# Tuning an antibody against a DprA winged helix protein

The target is a DprA winged helix domain-containing protein from Candidatus Wildermuthbacteria, possibly just one domain of it.

Target sequence: MITTVFSLTPSEVQAELMRLLLVLSSEGVQEVPFTQALELLHREVGVPERVLASSQEVSVAALELNRKGLIRYEQGILRIRG

Starting antibody Fv, numbered sequentially along each chain: VH: QVQLVQSGAEVKKPGSSVKVSCKASGGNFSYLRISWVRQAPGQGLEWMGWIKLRYGTTNYAQKFQGRVIITADESSNTAYMELNSLKSEDTAVYYCAKYQYFVNSSSDSSPFSVIDIWGQGTMVTVSS VL: DIVLTQTPLSLPVSLGDQASISCRSSQSLVDSNGNTYLHWYLQKPGQSPKLLIYKVSNRLSGVPDRFSGSGSGTDFTLKISRVEAEDLGVYFCSQTDSSGRLTFGAGTKLELK

Structure prediction before any mutation:
Amino acid sequence: MITTVFSLTPSEVQAELMRLLLVLSSEGVQEVPFTQALELLHREVGVPERVLASSQEVSVAALELNRKGLIRYEQGILRIRG
Amino acid sequence: QVQLVQSGAEVKKPGSSVKVSCKASGGNFSYLRISWVRQAPGQGLEWMGWIKLRYGTTNYAQKFQGRVIITADESSNTAYMELNSLKSEDTAVYYCAKYQYFVNSSSDSSPFSVIDIWGQGTMVTVSS
Amino acid sequence: DIVLTQTPLSLPVSLGDQASISCRSSQSLVDSNGNTYLHWYLQKPGQSPKLLIYKVSNRLSGVPDRFSGSGSGTDFTLKISRVEAEDLGVYFCSQTDSSGRLTFGAGTKLELK
Repeated sequence: MITTVFSLTPSEVQAELMRLLLVLSSEGVQEVPFTQALELLHREVGVPERVLASSQEVSVAALELNRKGLIRYEQGILRIRG
Repeated sequence: QVQLVQSGAEVKKPGSSVKVSCKASGGNFSYLRISWVRQAPGQGLEWMGWIKLRYGTTNYAQKFQGRVIITADESSNTAYMELNSLKSEDTAVYYCAKYQYFVNSSSDSSPFSVIDIWGQGTMVTVSS
Repeated sequence: DIVLTQTPLSLPVSLGDQASISCRSSQSLVDSNGNTYLHWYLQKPGQSPKLLIYKVSNRLSGVPDRFSGSGSGTDFTLKISRVEAEDLGVYFCSQTDSSGRLTFGAGTKLELK
């Protein structure tokens, strides 16, 4: 049974999170609380039916982006490495 | 800064359709959401619908459901609004407008978006 | 379906007057998190609307402090403590629901007597 209309892979979640952070940075927002990034990601990526990325999935993406040196993820705050 | 540039004014006959374009320039547009809002001469603002450029997801105002088609081309950062079966009361300035994100470092604040950047408007005149 | 009713529709003033514009919602605008997404725009003659105040009372950067917003639930007010010539135009209240759908009030024209 498939109940999810649109499901993202781990690498797709990373890409969407990075895209969101880049948009926010271009609007002058350099530091983003994880909970607010999650809420914005759900609003902008979500299809009408369901939120497609869980808090856990986004947290794993943030940790991986941090490990790659693309962002800094510390104390619940996301920042694009400048 | 993001700028929205709309296509030029149009004169249309009743029963025809119009398609207005809105191109975003300057900045990063990965999660661009665009609303379309119209204003008849001497009248107020009327929301028609929005589109998320990333996946083409739309939401239409009930009044325009079935007559409006909002589309996007993410590769060109352009949104389109097509209004069908035009009547004289569709004579108006049509605006596209971009949502701005607000994020706050305060722990008790929720993020939100609100329309902040508007295109210059496109006058559409429907007359026989 | 949320309806925003603005009063008055026309507000003649002299420069330096205090102005007060009301926006009433057909239902409470407080969401489940306690947020109220009621905003105020100014449209000057020949221009596109511009955001002045977001979430009831927050002035956008660059908006003079003579503008203040207040209210809760269904009743909201925009006040201008001392009207200047640059403040003339049409003021709209607007609300945004959880899916990003918008409603606008009919507008209040602030104009010289």

All structures and outcomes here are computational predictions, not measurements.

## Heavy-chain R33->H and T57->V

Could you tell me whether R33->H with T57->V improves predicted affinity?

Prediction: No, affinity is steady, and the starting design remains the running best. Heavy-chain R33 gives up its salt bridge to target E44, while V57 rests against target V47, where threonine only grazed P48. The new hydrophobic contact may offset the lost charge pair.

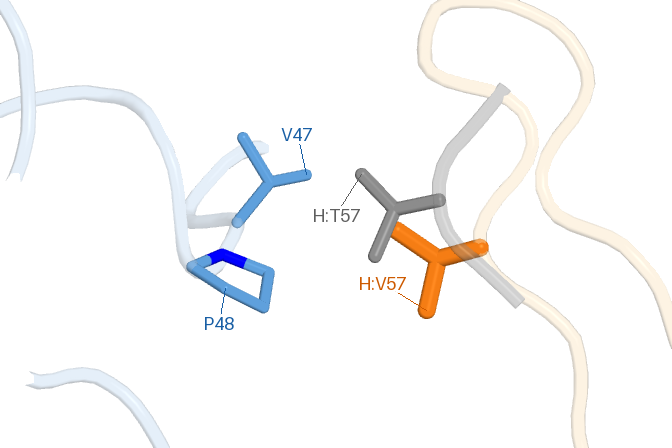
Heavy-chain T57->V near target V47 and P48, with the old side chain gray, the new one orange and target residues blue. Only one of the repeated predictions is pictured each time, with dashes for its possible hydrogen bonds; only those that persist from model to model count as bonds in the text.

## Heavy-chain Y55->Q

Should I expect Y55->Q to leave binding intact, or change it?

Prediction: Leave it intact, so the change is not kept. Glutamine trades tyrosine's hydrogen bond to target E16 for one to the backbone of target G46. Heavy-chain Y31 also loses its hydrogen bonds to target E16, suggesting that they are dispensable.

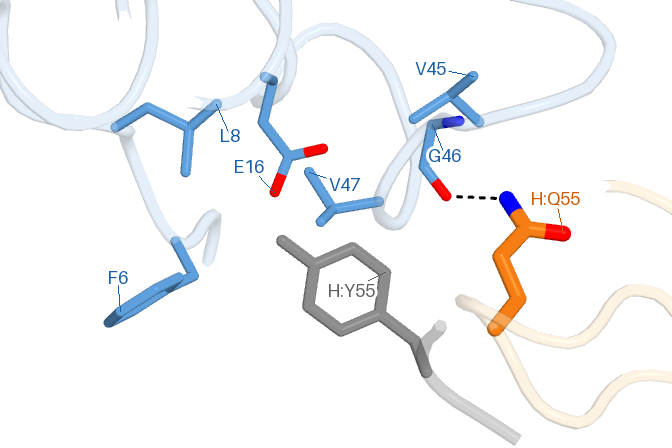
Heavy-chain Y55->Q near target E16, V45, G46 and V47.

## Heavy-chain Y55->S and V103->I

Does Y55->S with V103->I hurt or help modelled binding?

Prediction: Neither, and the running best stands. The small serine loses the hydrogen bond to target E16. Isoleucine keeps valine's contacts with target L24 and V29 and also reaches V32, so a loss and a gain may cancel.

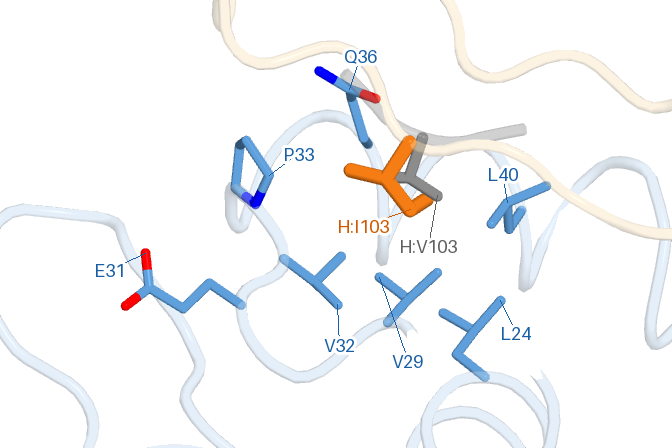
Heavy-chain V103->I near target L24, V29 and V32.

## Heavy-chain Y31->I, R33->K, R54->V and K98->V

Are Y31->I, R33->K, R54->V and K98->V together favourable or unfavourable for predicted binding?

Prediction: Strongly unfavourable, and the mutant is dropped. Heavy-chain R33, R54 and K98 form salt bridges with target E44, E16 and E27 respectively, while Y31 hydrogen-bonds to target E16. Removing two positive charges from this acidic surface is a plausible cause, but the mutant cannot be placed reliably, so its contacts are unknown.

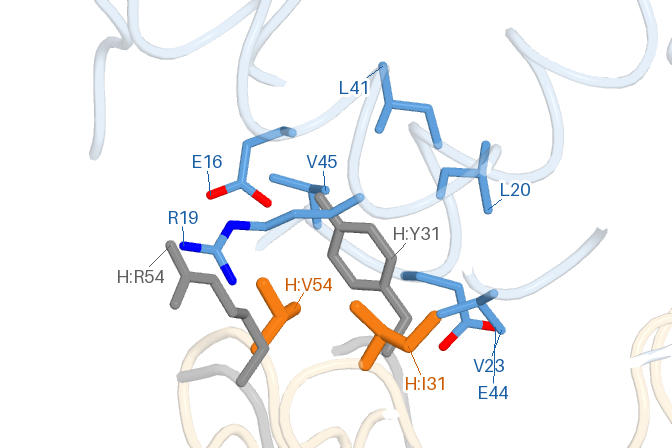
Heavy-chain Y31->I and R54->V, overlaid near target E16, R19, L20 and V45.

## Heavy-chain K98->Y

What is the expected affinity change for the K98->Y mutant?

Prediction: A decrease, so lysine stays. Uncharged tyrosine cannot reproduce its salt bridge to target E27. The mutant's binding geometry is uncertain, but this single change suggests that the charge pair matters.

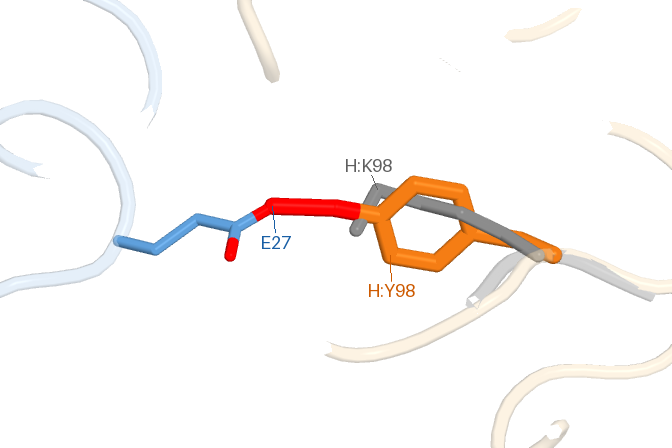
Heavy-chain K98->Y near target E27.

## Heavy-chain N28->V, K52->S, T57->V and K98->Y

Do N28->V, K52->S, T57->V and K98->Y improve computed affinity?

Prediction: No, affinity drops, and none is kept. In the running best, heavy-chain N28 touches target V23, and K52 hydrogen-bonds to the target backbone at R43 and G46. The new contacts are unresolved. Since K98->Y is harmful alone, the other three changes need not be at fault.

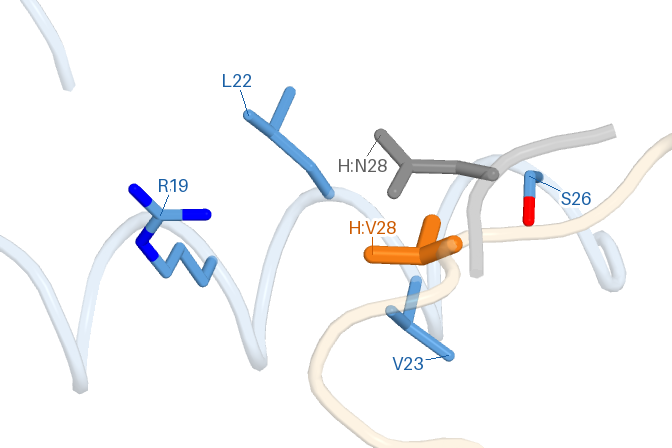
Heavy-chain N28->V, overlaid near target R19, L22, V23 and S26.

## Heavy-chain P111->Q

Should I expect P111->Q to preserve binding, or alter it?

Prediction: Alter it, for the worse, so proline stays. This CDR-H3 residue lies against Q36, E39 and L40 on a target helix, and its backbone hydrogen-bonds to target R43. No dependable placement emerges with glutamine, which may lack both the ring's compact fit and its ability to stiffen the loop.

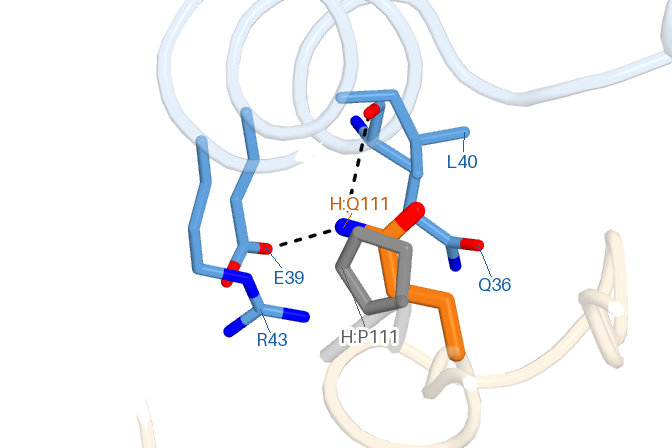
Heavy-chain P111->Q near target Q36, E39, L40 and R43.

## Heavy-chain K52->R and V103->Y

Would you say K52->R with V103->Y hurts or helps predicted binding?

Prediction: It hurts, and both changes are discarded. Heavy-chain K52 bonds to the target backbone, and V103 sits against target L24 and V29. Either larger replacement might crowd its site, but the modelled complex is too uncertain to tell.

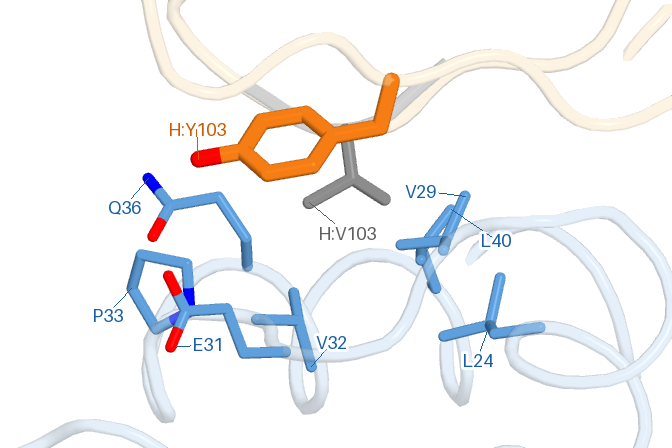
Heavy-chain V103->Y near target L24, V29, V32 and L40.

## Heavy-chain R54->D, S109->P, P111->H and F112->D

Is combining R54->D, S109->P, P111->H and F112->D favourable or unfavourable for modelled binding?

Prediction: Highly unfavourable, so the running best stands. Aspartate at heavy-chain 54 could repel target E16, arginine's salt-bridge partner. The other changes rework the CDR-H3 stretch facing target Q36 to R43, again removing heavy-chain P111. Without a trustworthy structure, no single cause can be assigned.

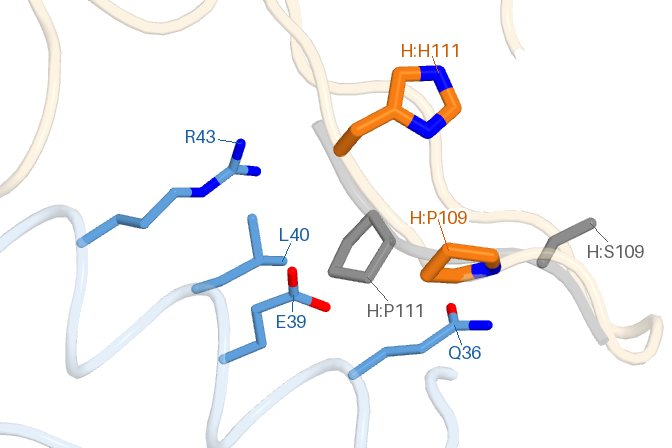
Heavy-chain P111->H and S109->P near target Q36, E39, L40 and R43.

## Heavy-chain Y31->F

What affinity change is expected from Y31->F?

Prediction: An increase, making this mutant the running best. In CDR-H1, tyrosine hydrogen-bonds to target E16 and touches R19, L20 and V45, whereas phenylalanine, lacking the hydroxyl, only brushes R19. That loss does not explain the gain. A shifted fit might, since heavy-chain L32 now meets target E44, and heavy-chain R54 settles against target E16 and V45.

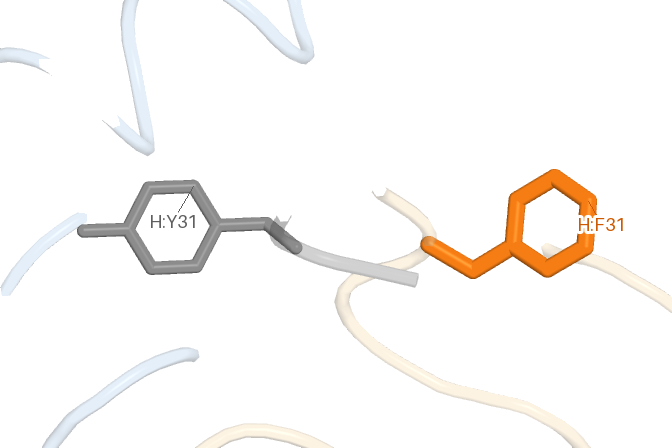
Heavy-chain Y31->F in overlay, with no target residue close enough to draw.

## Heavy-chain F31->N and N104->S

Can you tell me whether F31->N with N104->S improves predicted affinity?

Prediction: Yes, affinity improves, and both changes carry forward. Heavy-chain N31 skims target R19 just as phenylalanine does, and S104 keeps the backbone hydrogen bond to target Q36. These contacts leave the improvement unexplained.

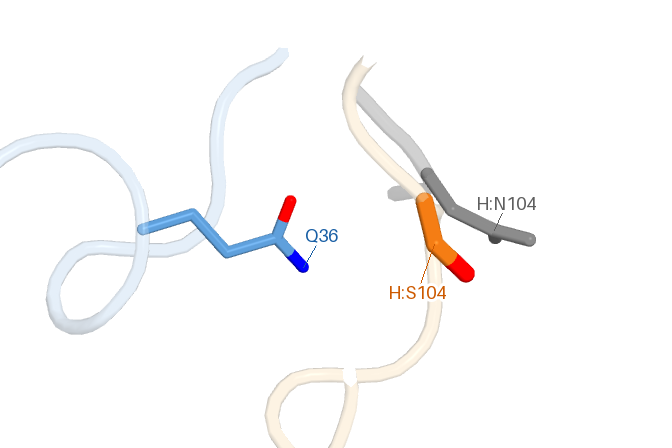
Heavy-chain N104->S near target Q36.

## Heavy-chain N31->F, Q100->I, Y101->R and S107->P

Should I expect N31->F, Q100->I, Y101->R and S107->P to leave binding intact, or change it?

Prediction: Change it, for the better, and all four join the running best. Heavy-chain R101 keeps tyrosine's contact with target L24 and turns hydrogen bonds with E27 and E44 into salt bridges, while heavy-chain R33 loses its own bridge to target E44. Heavy-chain F31 now nestles against target R19, L20, E44 and V45.

Heavy-chain P107 retains a backbone hydrogen bond to target T35, and I100 makes no lasting contact. Charge pairing and aromatic packing probably contribute, though neither is tested alone here.

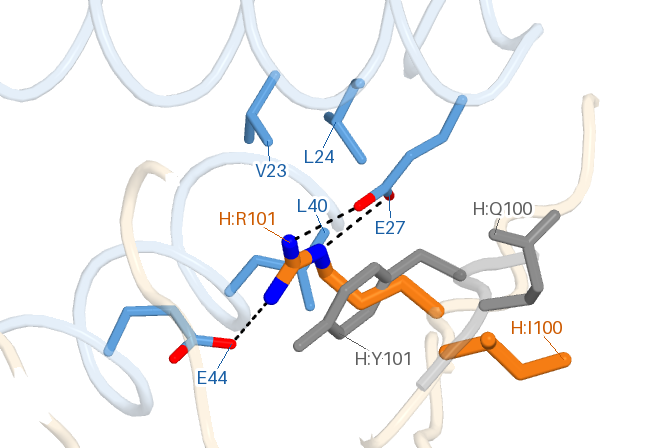
Heavy-chain Y101->R and Q100->I near target L24, E27 and E44.

## Heavy-chain S30->D and V114->T

Does S30->D with V114->T hurt or help computed binding?

Prediction: It helps, and this mutant becomes the running best. Heavy-chain D30 loses serine's contact with target V23 but stays against R19, whose positive charge may suit it even without a salt bridge. Heavy-chain 114 has no steady target contact before or after, though it could influence CDR-H3, where I100 and the R101 backbone gain contacts with target E27.

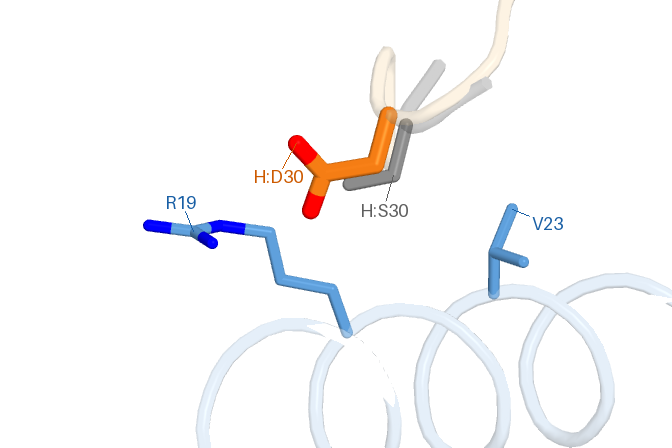
Heavy-chain S30->D near target R19 and V23.

## Heavy-chain K98->Y, I100->N, R101->L and S106->T

Are K98->Y, I100->N, R101->L and S106->T favourable or unfavourable for predicted binding?

Prediction: Very unfavourable, and none is kept. Heavy-chain Y98 and L101 still hydrogen-bond to target E27, but both salt bridges to it vanish, as does the one from R101 to target E44. Heavy-chain N100 and T106 keep their predecessors' contacts. Target E44 regains heavy-chain R33 as a partner, so leaving target E27 without one is the likelier cost.

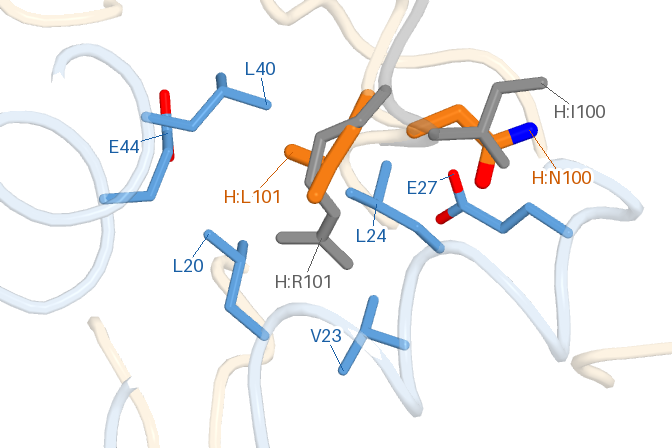
Heavy-chain R101->L and I100->N near target L24, E27, L40 and E44.

## Heavy-chain I100->R and S106->D

What is the expected affinity change for I100->R with S106->D?

Prediction: None to speak of, so the running best stands. Arginine leans on target E27 as isoleucine does, without forming a salt bridge, and aspartate keeps serine's backbone hydrogen bond to target Q36. Placing opposite charges close together does not guarantee a gain.

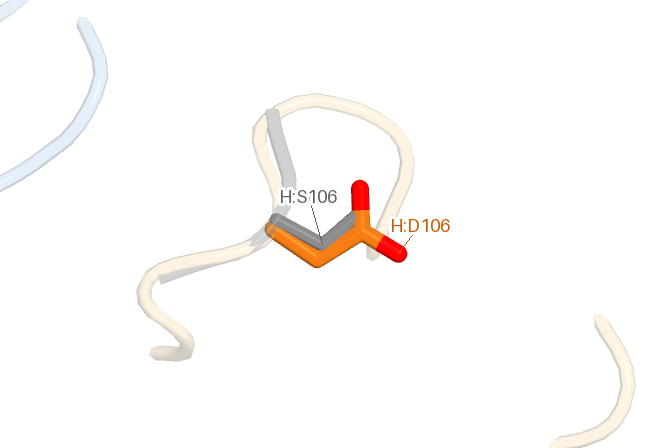
Heavy-chain S106->D, with no target residue close enough to draw.

## Heavy-chain S106->D

Does S106->D alone improve modelled affinity?

Prediction: No, affinity is steady, and serine stays. This position bonds to target Q36 through its backbone, which probably explains why the side chain makes little difference.

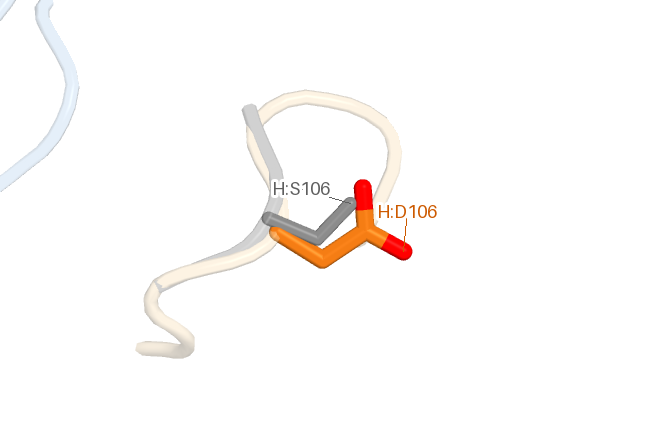
Heavy-chain S106->D, with no target residue in drawing range.

## Heavy-chain F31->K and P107->E

Should I expect F31->K with P107->E to preserve binding, or alter it?

Prediction: Alter it, much for the worse, and the mutant is dropped. Lysine loses all of phenylalanine's contacts with target R19, L20, E44 and V45, and may be repelled by R19. Glutamate loses proline's backbone hydrogen bond to target T35, making only glancing contacts. Either change could be responsible.

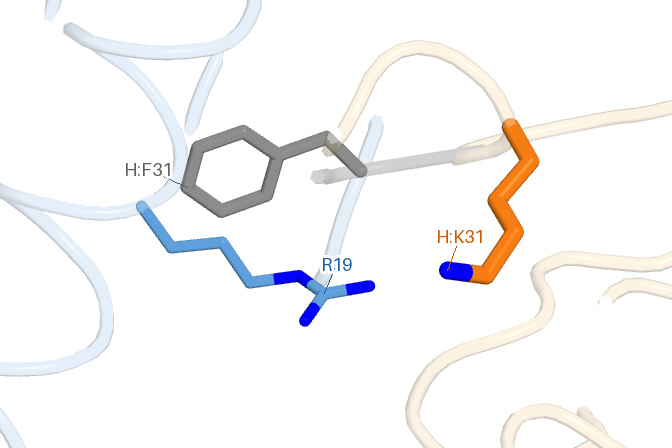
Heavy-chain F31->K, overlaid near target R19.

## Heavy-chain R101->L and D116->G

Would you say R101->L with D116->G hurts or helps predicted binding?

Prediction: Neither, so the changes are not kept. Leucine forfeits arginine's salt bridges but spreads across target V23, L24, E27, L40 and E44, while heavy-chain 116 makes no steady contact either way. The extra packing may compensate, particularly as heavy-chain R33 pairs with target E44 again and heavy-chain K98 remains available for target E27.

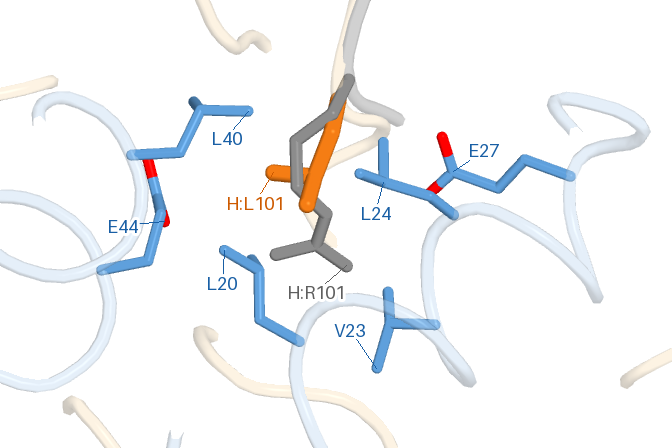
Heavy-chain R101->L near target V23, L24, E27, L40 and E44.

## The overall best design

The best design is the one reached with S30->D and V114->T, and it is predicted, with a confidently modelled interface, to bind far better than the start. Altogether it carries heavy-chain S30->D, Y31->F, Q100->I, Y101->R, N104->S, S107->P and V114->T.

Final sequence: VH: QVQLVQSGAEVKKPGSSVKVSCKASGGNFDFLRISWVRQAPGQGLEWMGWIKLRYGTTNYAQKFQGRVIITADESSNTAYMELNSLKSEDTAVYYCAKYIRFVSSSPDSSPFSTIDIWGQGTMVTVSS VL: DIVLTQTPLSLPVSLGDQASISCRSSQSLVDSNGNTYLHWYLQKPGQSPKLLIYKVSNRLSGVPDRFSGSGSGTDFTLKISRVEAEDLGVYFCSQTDSSGRLTFGAGTKLELK

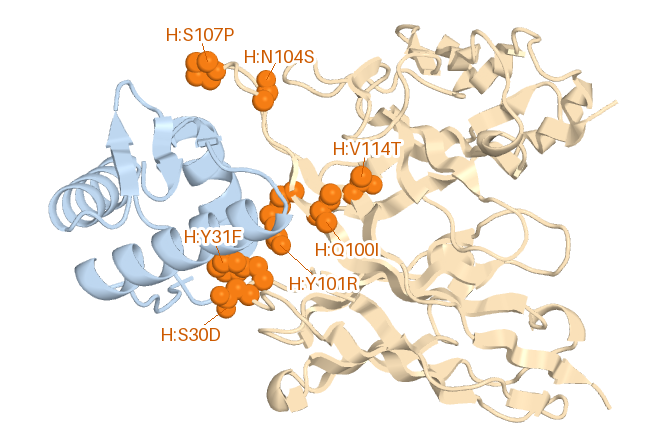
The whole final complex, with the target pale blue, the binder pale orange and side chains that differ from the start as orange spheres.

## What this target wants from a binder

The predictions favour a heavy-chain interface that pairs positive side chains with the target's glutamates. Lysine at heavy-chain 98, facing target E27, has the clearest support. Heavy-chain R54 pairs with target E16, though its value is never isolated. Heavy-chain 101 suits an arginine bridging target E27 and E44, with leucine apparently tolerated while K98 remains.

They also favour close nonpolar packing: proline at heavy-chain 111 against the target helix, valine or isoleucine at 103 near target V29, and, in the final setting, phenylalanine at 31 against target L20 and V45, although asparagine serves there in an earlier design. Heavy-chain 104, 106, 107 and 109 hold target T35 and Q36 through their backbones, so loop shape may matter most there.

The predictions argue against replacing heavy-chain K98 or P111. On the less direct evidence of combined changes, they also discourage removing the positive charge at heavy-chain 54, enlarging 52 and 103 together, or pairing lysine at 31 with glutamate at 107.